Nanobody design against a Chloroflexota PadR family regulator

A tyrosine at the end of a helix, flanked by an asparagine and a glutamate, marked the site on this target, a PadR family transcriptional regulator from Chloroflexota. Every structure and binding effect described here was computed, and none was measured.

Target sequence: MSLEHAILGFLNYEPMTGYELKKMIDVSINHFWPAVQSQIYKTLFRMEADGWLSVETISQETRPPRKVYTITLKGQNEFLGWLETPQPHSETRIAWLIQLFFAGQMTDEKILTNLRTLLAGYQQRLQAFTEIPDDNREKMKEDDPRDQFFWMLTADFGVAQTIGQVQWLTKVIHAIENHNYTLPTLGKFSK

Starting nanobody (VHH): QVQLVESVGGLVQPGDSLRLSCAASGPTRRFYVMAWFRQVPGKEREFVSHIWRNGVTQYADSVEGRFTISRDSAKRTVYLQMNTLAPEDTAAYYCAASTRPGGVGDLEDRYDSWGQGTLVTVSS

Predicted starting complex, target first:
């Protein structure tokens, strides 16, 4: 589905190994489309079988053989057609919001334990976005500025969303800590 | 835009070697693939070799093992090292580049920039 199209998108620039694809995914799309290495290789196998990719095994004298994947014409047509196809609105399923909805049945201490753990996770995620990458980021500066704009837009979306979550959780935790259960006006904790 | 200039070809004997070069203008990361094609007069242009910007190469069956495509460290020049030349290698050789992603590299339609061509003659 979308992992296949992400892989096609990377391979539309140049051939890559599964390892290189994993690295590209980890530094680019992982925050909205996570994929583990086993899932990537299983997907590559299926995409080759469907004729979207070709594969060449390259022997190396001092290293294990490596597989280099190249997009085919069929794969390119699939990718470009998919890019032009409007995608449905994603469904949202957030288990900790179910917990929060029924949190009136819990003690404040237990609610706060859960919310503080969640906040710490989002704070760590925000810090990861702000860390300056190594040489990979320097190499991107030589790419097409229009491509860089669209790549960075998805990262900026991730930052904006995470900032909102951190700010919202911080205000909610503070209200509970102070036993302030005043009925909120919608949007009260978004500012 | 992108401009491609091939080196001067030449007249050589069977078994000789010859190195062609093609100098490109513009940012090297926007040359997603660079290639050599050749054309015998009266025949269609045929794929010889290509190199992607990350160094991955492919060769036509007729030249594999004898020809080597490479790029310099600044990736502004692509080379074709032609070893063990034979009379059937006589052709006009063209450098080509694609400044956009996608496509199958051995297809002529992938390339949006072409050199003027340079003649290589292998005498009999």
């Amino acid at each position: 589905m979308s992992l296949e199209h992400a892989i096609l998108g990377f391979l539309n620039y140049e051939p890559m190994t599964g390892y290189e694809l994993k690295k590209m995914i980890d530094v680019s799309i992982n925050h909205f489309w996570p994929a583990v290495q086993s899932q990537i290789y299983k997907t590559l196998f299926r995409m080759e079988a469907d004729g979207w990719l070709s594969v060449e095994t390259i022997s190396q004298e001092t290293r294990p053989p490596r597989k280099v994947y190249t997009i085919t014409l069929k794969g390119q047509n699939e990718f470009l057609g998919w890019l032009e196809t409007p995608q449905p609105h994603s469904e949202t399923r957030i288990a900790w919001l179910i917990q929060l909805f029924f949190a009136g049945q819990m003690t404040d201490e237990k609610i706060l334990t859960n919310l503080r753990t969640l906040l710490a996770g989002y704070q760590q995620r925000l810090q990861a976005f702000t860390e300056i990458p190594d040489d990979n980021r320097e190499k991107m500066k030589e790419d097409d500025p229009r491509d860089q704009f669209f790549w960075m837009l998805t990262a900026d979306f991730g930052v904006a969303q995470t900032i909102g979550q951190v700010q919202w959780l911080t205000k909610v935790i503070h209200a509970i800590e102070n036993h302030n259960y005043t009925l909120p006006t919608l949007g009260k904790f978004s500012k | 835009q992108v401009q491609l200039v091939e080196s001067v070809g030449g007249l050589v004997q069977p078994g000789d070697s010859l190195r062609l070069s093609c100098a490109a203008s513009g940012p090297t990361r926007r040359f997603y693939v660079m290639a050599w094609f050749r054309q015998v007069p009266g025949k269609e242009r045929e794929f010889v070799s290509h190199i992607w910007r990350n160094g991955v190469t492919q060769y036509a069956d007729s030249v594999e093992g004898r020809f080597t495509i490479s790029r310099d460290s600044a990736k502004r020049t692509v080379y074709l090292q032609m070893n063990t030349l034979a009379p059937e290698d006589t052709a006009a050789y063209y450098c080509a580049a694609s400044t956009r992603p996608g496509g199958v590299g051995d297809l002529e339609d992938r390339y949006d920039s072409w050199g003027q061509g340079t003649l290589v003659t292998v005498s009999s």

Residues are numbered sequentially along each chain, without an antibody numbering scheme. The tyrosine, target Y13, lay against binder Y32 in CDR1 and P101 in CDR3. CDR2 covered the neighbouring E14 and P15, while binder R29 and R30 reached an acidic loop running from target E142 to D144. At each step a script mutated the parent sequence, meaning the best design so far, and the variant was compared with that parent.

1. P to D at position 101 was predicted to be very harmful. The binder's proline had rested against target Y13, and with aspartate the complex could not be modelled reliably. A negative charge was probably a poor neighbour for an aromatic ring on an already acidic surface. The parent sequence was kept.

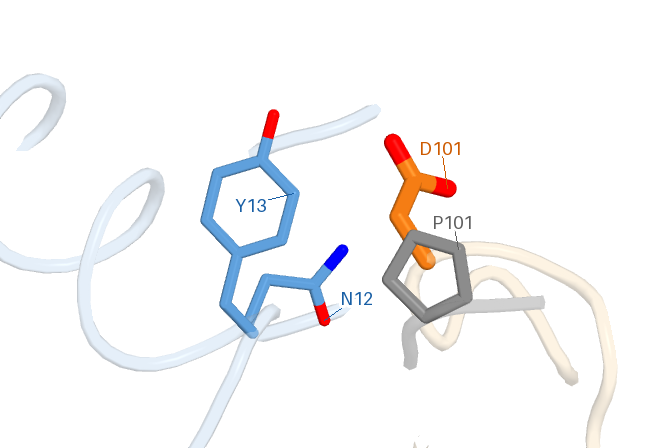
P to D at position 101 beside target N12 and Y13, with the old side chain in gray, the new one in orange and target residues in blue. Dashes in these pictures mark polar contacts in a single prediction; the text counts only contacts that most of the models share.

2. With Y to V at position 32, the nanobody was expected to be a much weaker binder. The CDR1 tyrosine had packed against target Y13, whereas the valine variant had no dependable placement. A short, branched side chain presumably could not replace the ring's broad surface, and Y32 stayed.

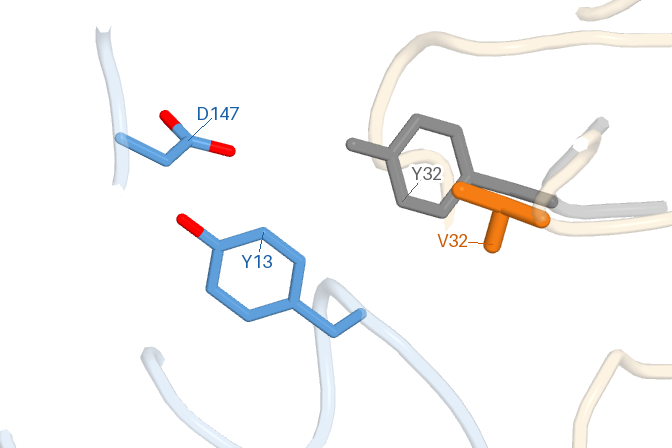
Y to V at position 32, with target Y13 and D147.

3. Y to W at position 32 gave a large predicted loss. Tryptophan kept an aromatic ring where tyrosine had met target Y13, yet no trustworthy complex emerged. Together with step 2, this suggested that the size and shape of tyrosine mattered beyond aromatic character alone. The mutation was dropped.

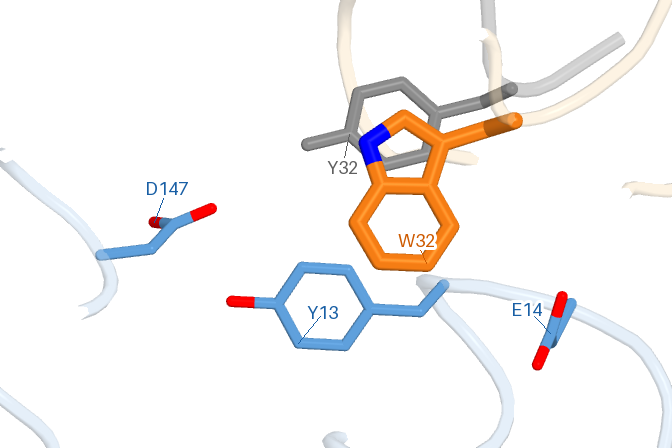
Y to W at position 32, with target Y13, E14 and D147.

4. N to A at position 54, P to Y at position 101 and G to H at position 103 were together predicted to be very harmful. Binder N54 had lain against target E14 and hydrogen-bonded to the P15 backbone, P101 had met Y13, and G103 had grazed Q76. The variant lost a polar side chain, added two rings to CDR3 and had no reliable pose. None of the three could be blamed individually, and none was kept.

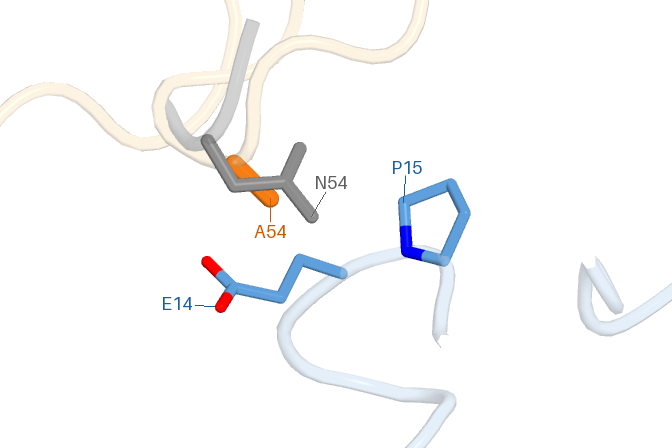
N to A at position 54 near target E14 and P15, with the variant laid onto the parent's pose.

5. Q to N at position 58 was a predicted gain and became part of the parent sequence. Neither side chain at this CDR2 position held a steady contact with the target, but the nanobody shifted. Binder T28 now packed against target E142, and R30 hydrogen-bonded to the K139 backbone and paired its own backbone with that of E142. Binder N54 and V56 lost their packing on E14 and P15, respectively. The closer CDR1 fit may have supplied the benefit, though the contacts did not explain how the mutation caused it.

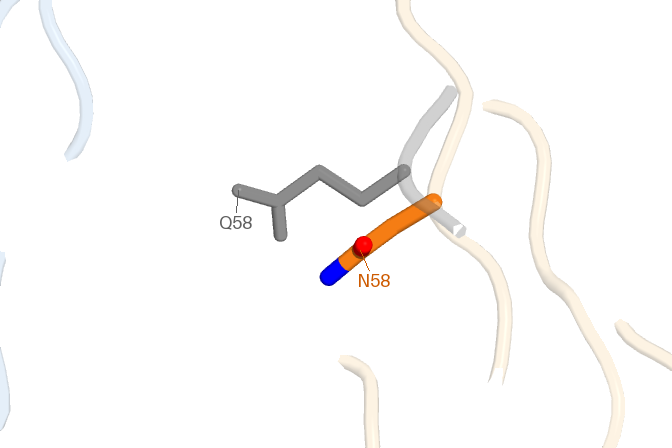
Q to N at position 58, with no target residue close enough to be drawn.

6. G to D at position 103 was expected to make a far weaker binder and was discarded. In the shifted parent, this CDR3 glycine used its backbone to hydrogen-bond with target N12, including a backbone-to-backbone bond. With aspartate, the placement became uncertain. Such a close approach probably left little room for a side chain, or needed a conformation that glycine adopts most easily.

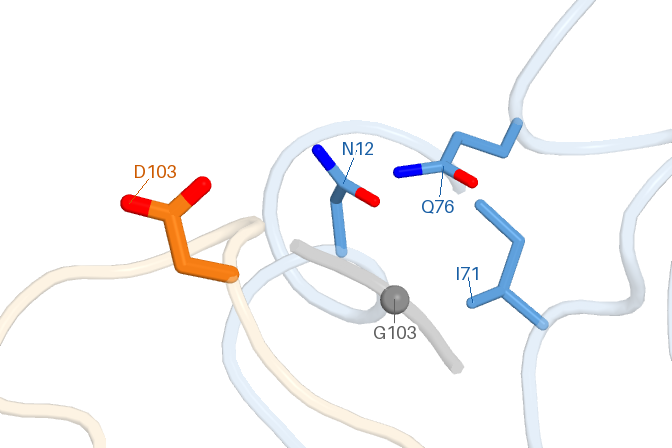
G to D at position 103 near target N12, I71 and Q76, with the variant laid onto the parent's pose.

7. A large predicted loss followed R to P at position 100. The binder's arginine had formed a salt bridge with target D144, and the proline variant gave no credible complex. Proline both removed the positive charge and constrained the CDR3 backbone, so either effect could have been responsible. R100 was retained.

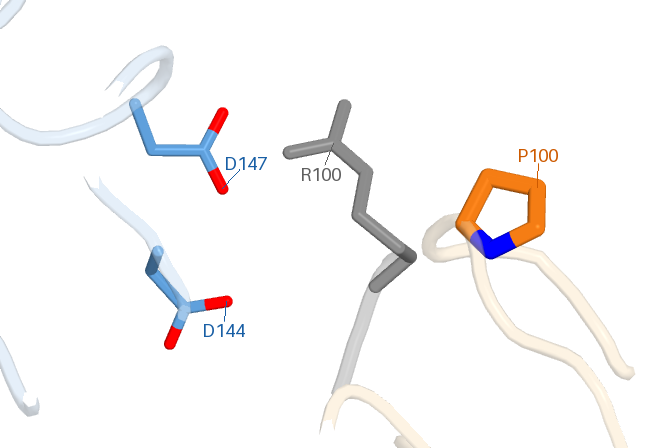
R to P at position 100, with target D144 and D147.

8. The combination of T to N at position 28, R to H at position 29 and G to H at position 102 was predicted to be very harmful. Binder T28 had packed against target E142, while R29 had bonded to the D143 backbone and touched P145. The G102 backbone had hydrogen-bonded to N12 and Q76. With two loops altered at once and no dependable pose to inspect, the cause remained open. The parent sequence stood.

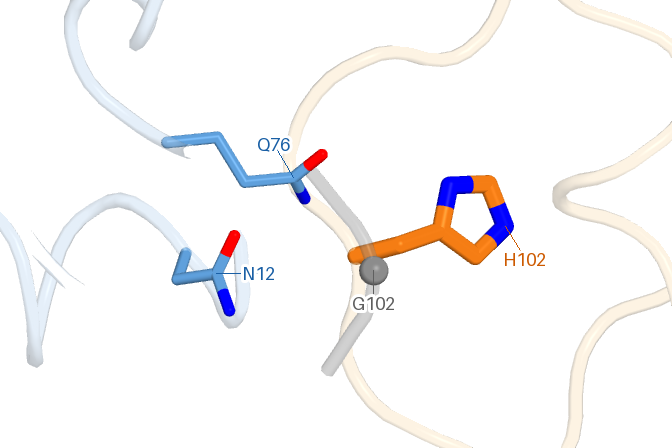
G to H at position 102, with target N12 and Q76.

9. R to L at position 53 left a nanobody expected to be a much weaker binder. This CDR2 arginine had lain along target E14 and formed a salt bridge with it, but the leucine variant could not be placed with confidence. Leucine offers packing without charge, which suggested that the ion pair was important. Arginine stayed.

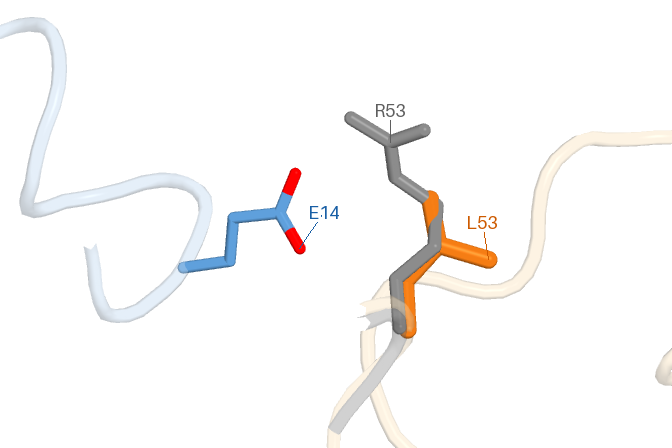
R to L at position 53, with target E14.

10. V to L at position 56, P to L at position 101 and G to E at position 103 added up to a large predicted loss. Binder V56 had touched target V68, P101 had rested on N12 and Y13, and G103 had bonded to N12. No reliable complex formed in the model, and all three were dropped. Another acid at position 103 echoed step 6, although its share of the damage could not be isolated.

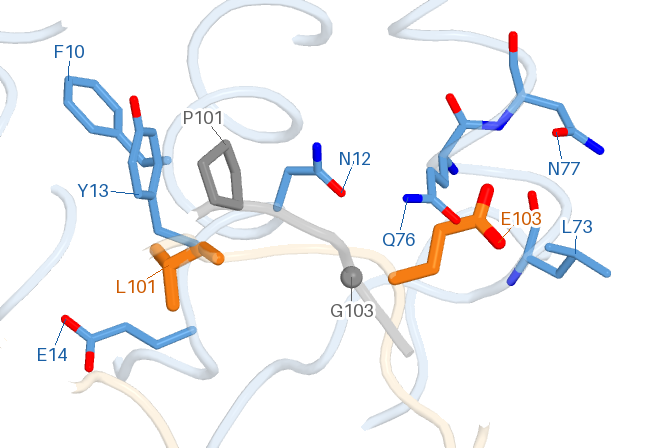
P to L at position 101 and G to E at position 103 near target N12, Y13, L73 and Q76, with the variant laid onto the parent's pose.

11. R to K at position 30 was predicted to be harmless but brought no clear gain, so the parent sequence was unchanged. Lysine preserved the salt bridge with target D143, along with the packing and backbone bond at E142. It gave up the bond to the K139 backbone and the packing on D143, and binder R53 stopped packing on E14. A positive charge and the backbone pairing appeared sufficient here.

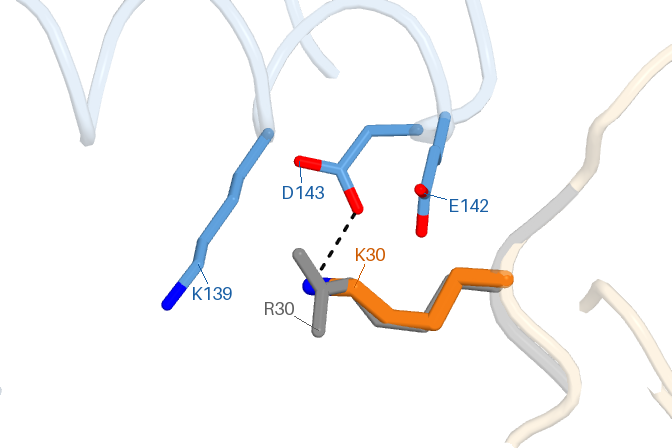
R to K at position 30, with target K139, E142 and D143.

12. With P to G at position 101, the nanobody was expected to be a stronger binder, and it became the parent sequence. Glycine only brushed target N12 and Y13, where proline had packed, but its neighbours rearranged. Binder G102 switched its backbone partner from N12 to Y13, and V104 gained packing on L73 and a hydrogen bond from its backbone to Q76. Binder R53 and V56 lost packing on E14 and V68, respectively. Glycine probably let CDR3 settle against the helix end in a way that aspartate, tyrosine and leucine would not.

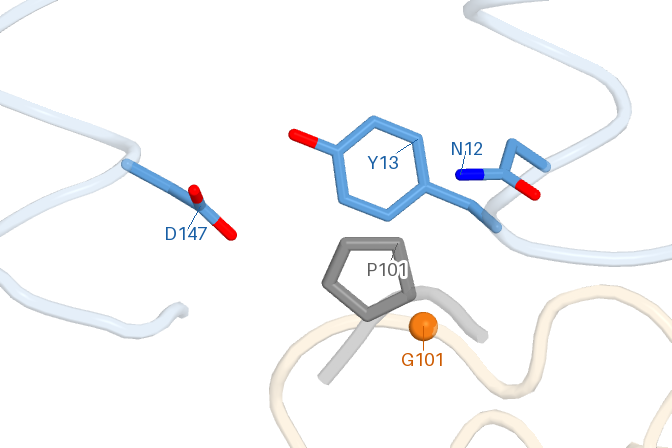
P to G at position 101, with target N12, Y13 and D147.

13. R to A at position 29 was predicted to be very harmful and was not adopted. The binder's arginine had by now only skimmed target K141 and E142, and alanine made no lasting contact. The nanobody nevertheless moved, losing the T28 packing and R30 backbone bond at target E142, as well as the Y32 packing on E14. R29 may have supported the shape of CDR1 or its attraction to the acidic loop.

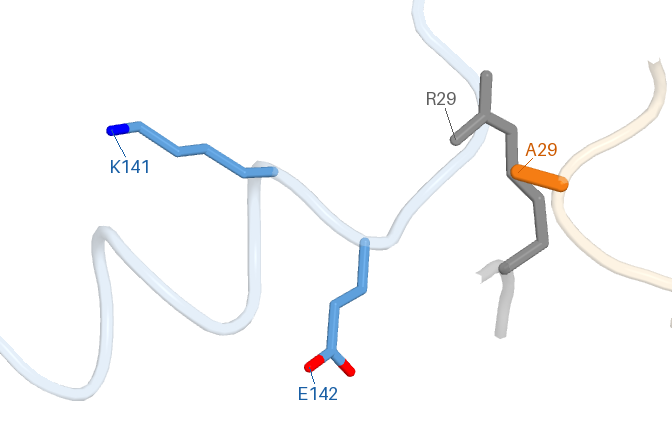
R to A at position 29, with target K141 and E142.

14. R to H at position 29, this time alone, was a large predicted loss. Histidine did not keep arginine's light contact with target K141 and E142. Binder T28 and R30 again lost their packing and backbone bond at E142, and R30 also lost its D143 salt bridge. New contacts from binder R53 to D143, V56 to P15 and G102 to N12 did not compensate. As with alanine, the CDR1 grip seemed to depend on R29, which was kept.

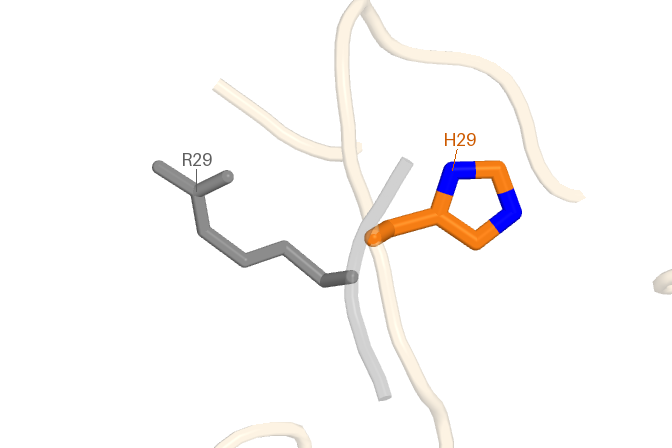
R to H at position 29, with the old binder laid onto the new pose and no target residue close enough to be drawn.

15. Y to R at position 32 was expected to yield a far weaker binder. Tyrosine had packed against target Y13 and E14; arginine kept Y13 and formed a salt bridge with D143. Binder R53 also reached D143 and V56 regained V68. However, R30 lost its own D143 bridge, T28 left E142, and G102 lost its backbone bond to Y13. The added charge apparently displaced a better arrangement, so tyrosine remained.

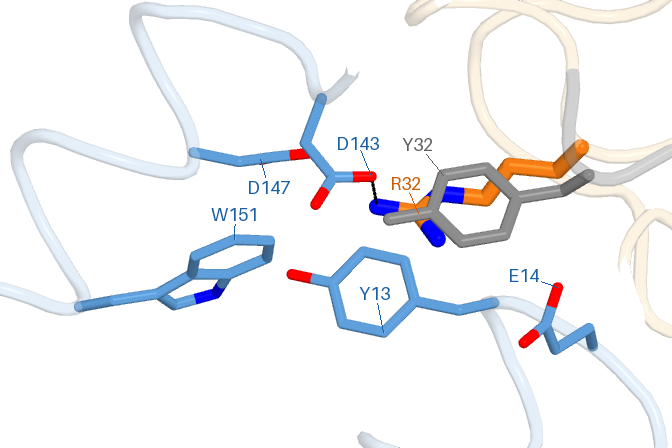
Y to R at position 32, with target Y13, E14, D143, D147 and W151.

16. T to S at position 28, R to G at position 29 and Y to D at position 32 were jointly predicted to be very harmful and were discarded. The original binder residues had packed on target E142, skimmed K141 and E142, and packed on Y13 and E14, respectively. The variant had no convincing pose. This agreed with the earlier sensitivity of positions 29 and 32, but said little about serine at 28.

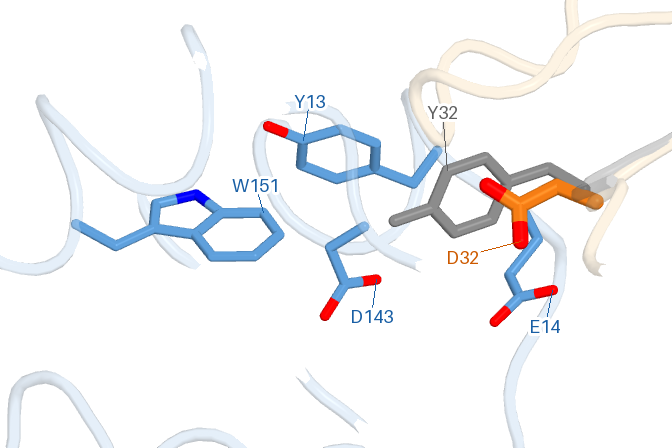
Y to D at position 32 near target Y13, E14, D143 and W151, with the variant laid onto the parent's pose.

17. V to I at position 56, S to A at position 98 and T to S at position 99 gave a predicted gain and were carried forward. Binder V56 had only grazed target E56 and V68, whereas the larger isoleucine packed against I58 and V68 on the target's strands. Position 98 had no steady contact before or after, and S99 added a light touch on D147 to the one on D144. Binder R30 and R100 gained packing on D143 and D144, respectively. Better hydrophobic contact was a plausible cause, but no mutation was tested alone.

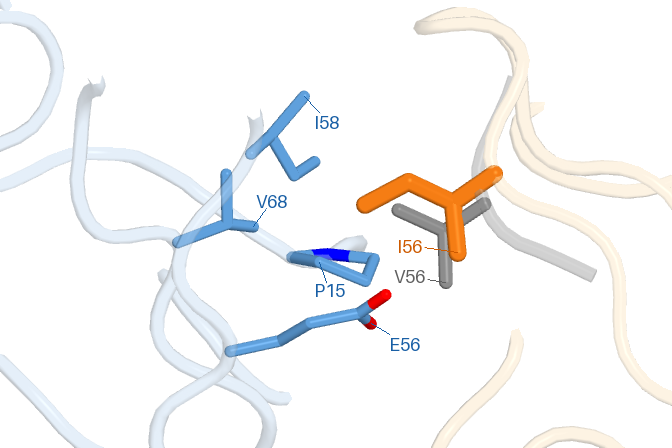
V to I at position 56, with target P15, E56, I58 and V68.

The design from step 17 was the best overall, carrying I56, N58, A98, S99 and G101. Its interface was modelled with confidence, and it was expected to be a much stronger binder than the starting nanobody.

Final sequence: QVQLVESVGGLVQPGDSLRLSCAASGPTRRFYVMAWFRQVPGKEREFVSHIWRNGITNYADSVEGRFTISRDSAKRTVYLQMNTLAPEDTAAYYCAAASRGGGVGDLEDRYDSWGQGTLVTVSS

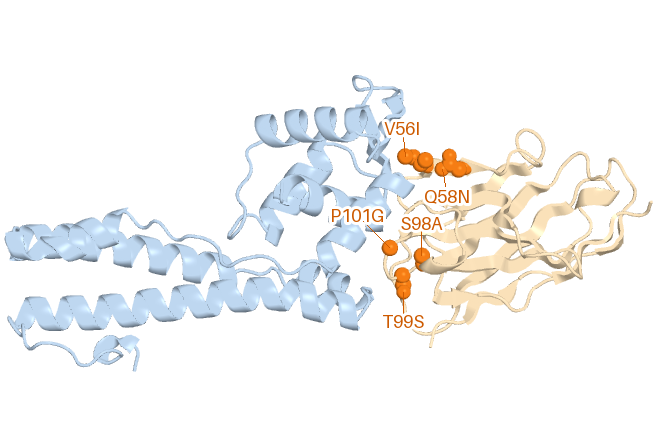
The final complex, with the target in pale blue, the binder in pale orange and the side chains that differ from the start as orange spheres.

The predictions favored a binder that held the target's N12 to P15 segment from several sides. Binder Y32 packed on Y13 and E14, W52 covered E14 and P15, and R53 supplied a positive partner for E14. Glycines at 101 to 103 suited CDR3, where the G102 and G103 backbones paired with those of Y13 and N12. Hydrophobic side chains fitted the edges, with I56 on target I58 and V68, and V104 on T72 and L73.

Toward the acidic loop, the predictions favored arginine or lysine at binder position 30 for D143, arginine at 100 beside D144, and arginine at 29 despite its sparse contacts. Binder T28 packed on E142, and asparagine was preferred to glutamine at 58, apparently through an indirect effect. They argued against replacing Y32, removing the arginines at 29, 53 or 100, and putting acidic or bulky side chains into the glycine stretch of CDR3.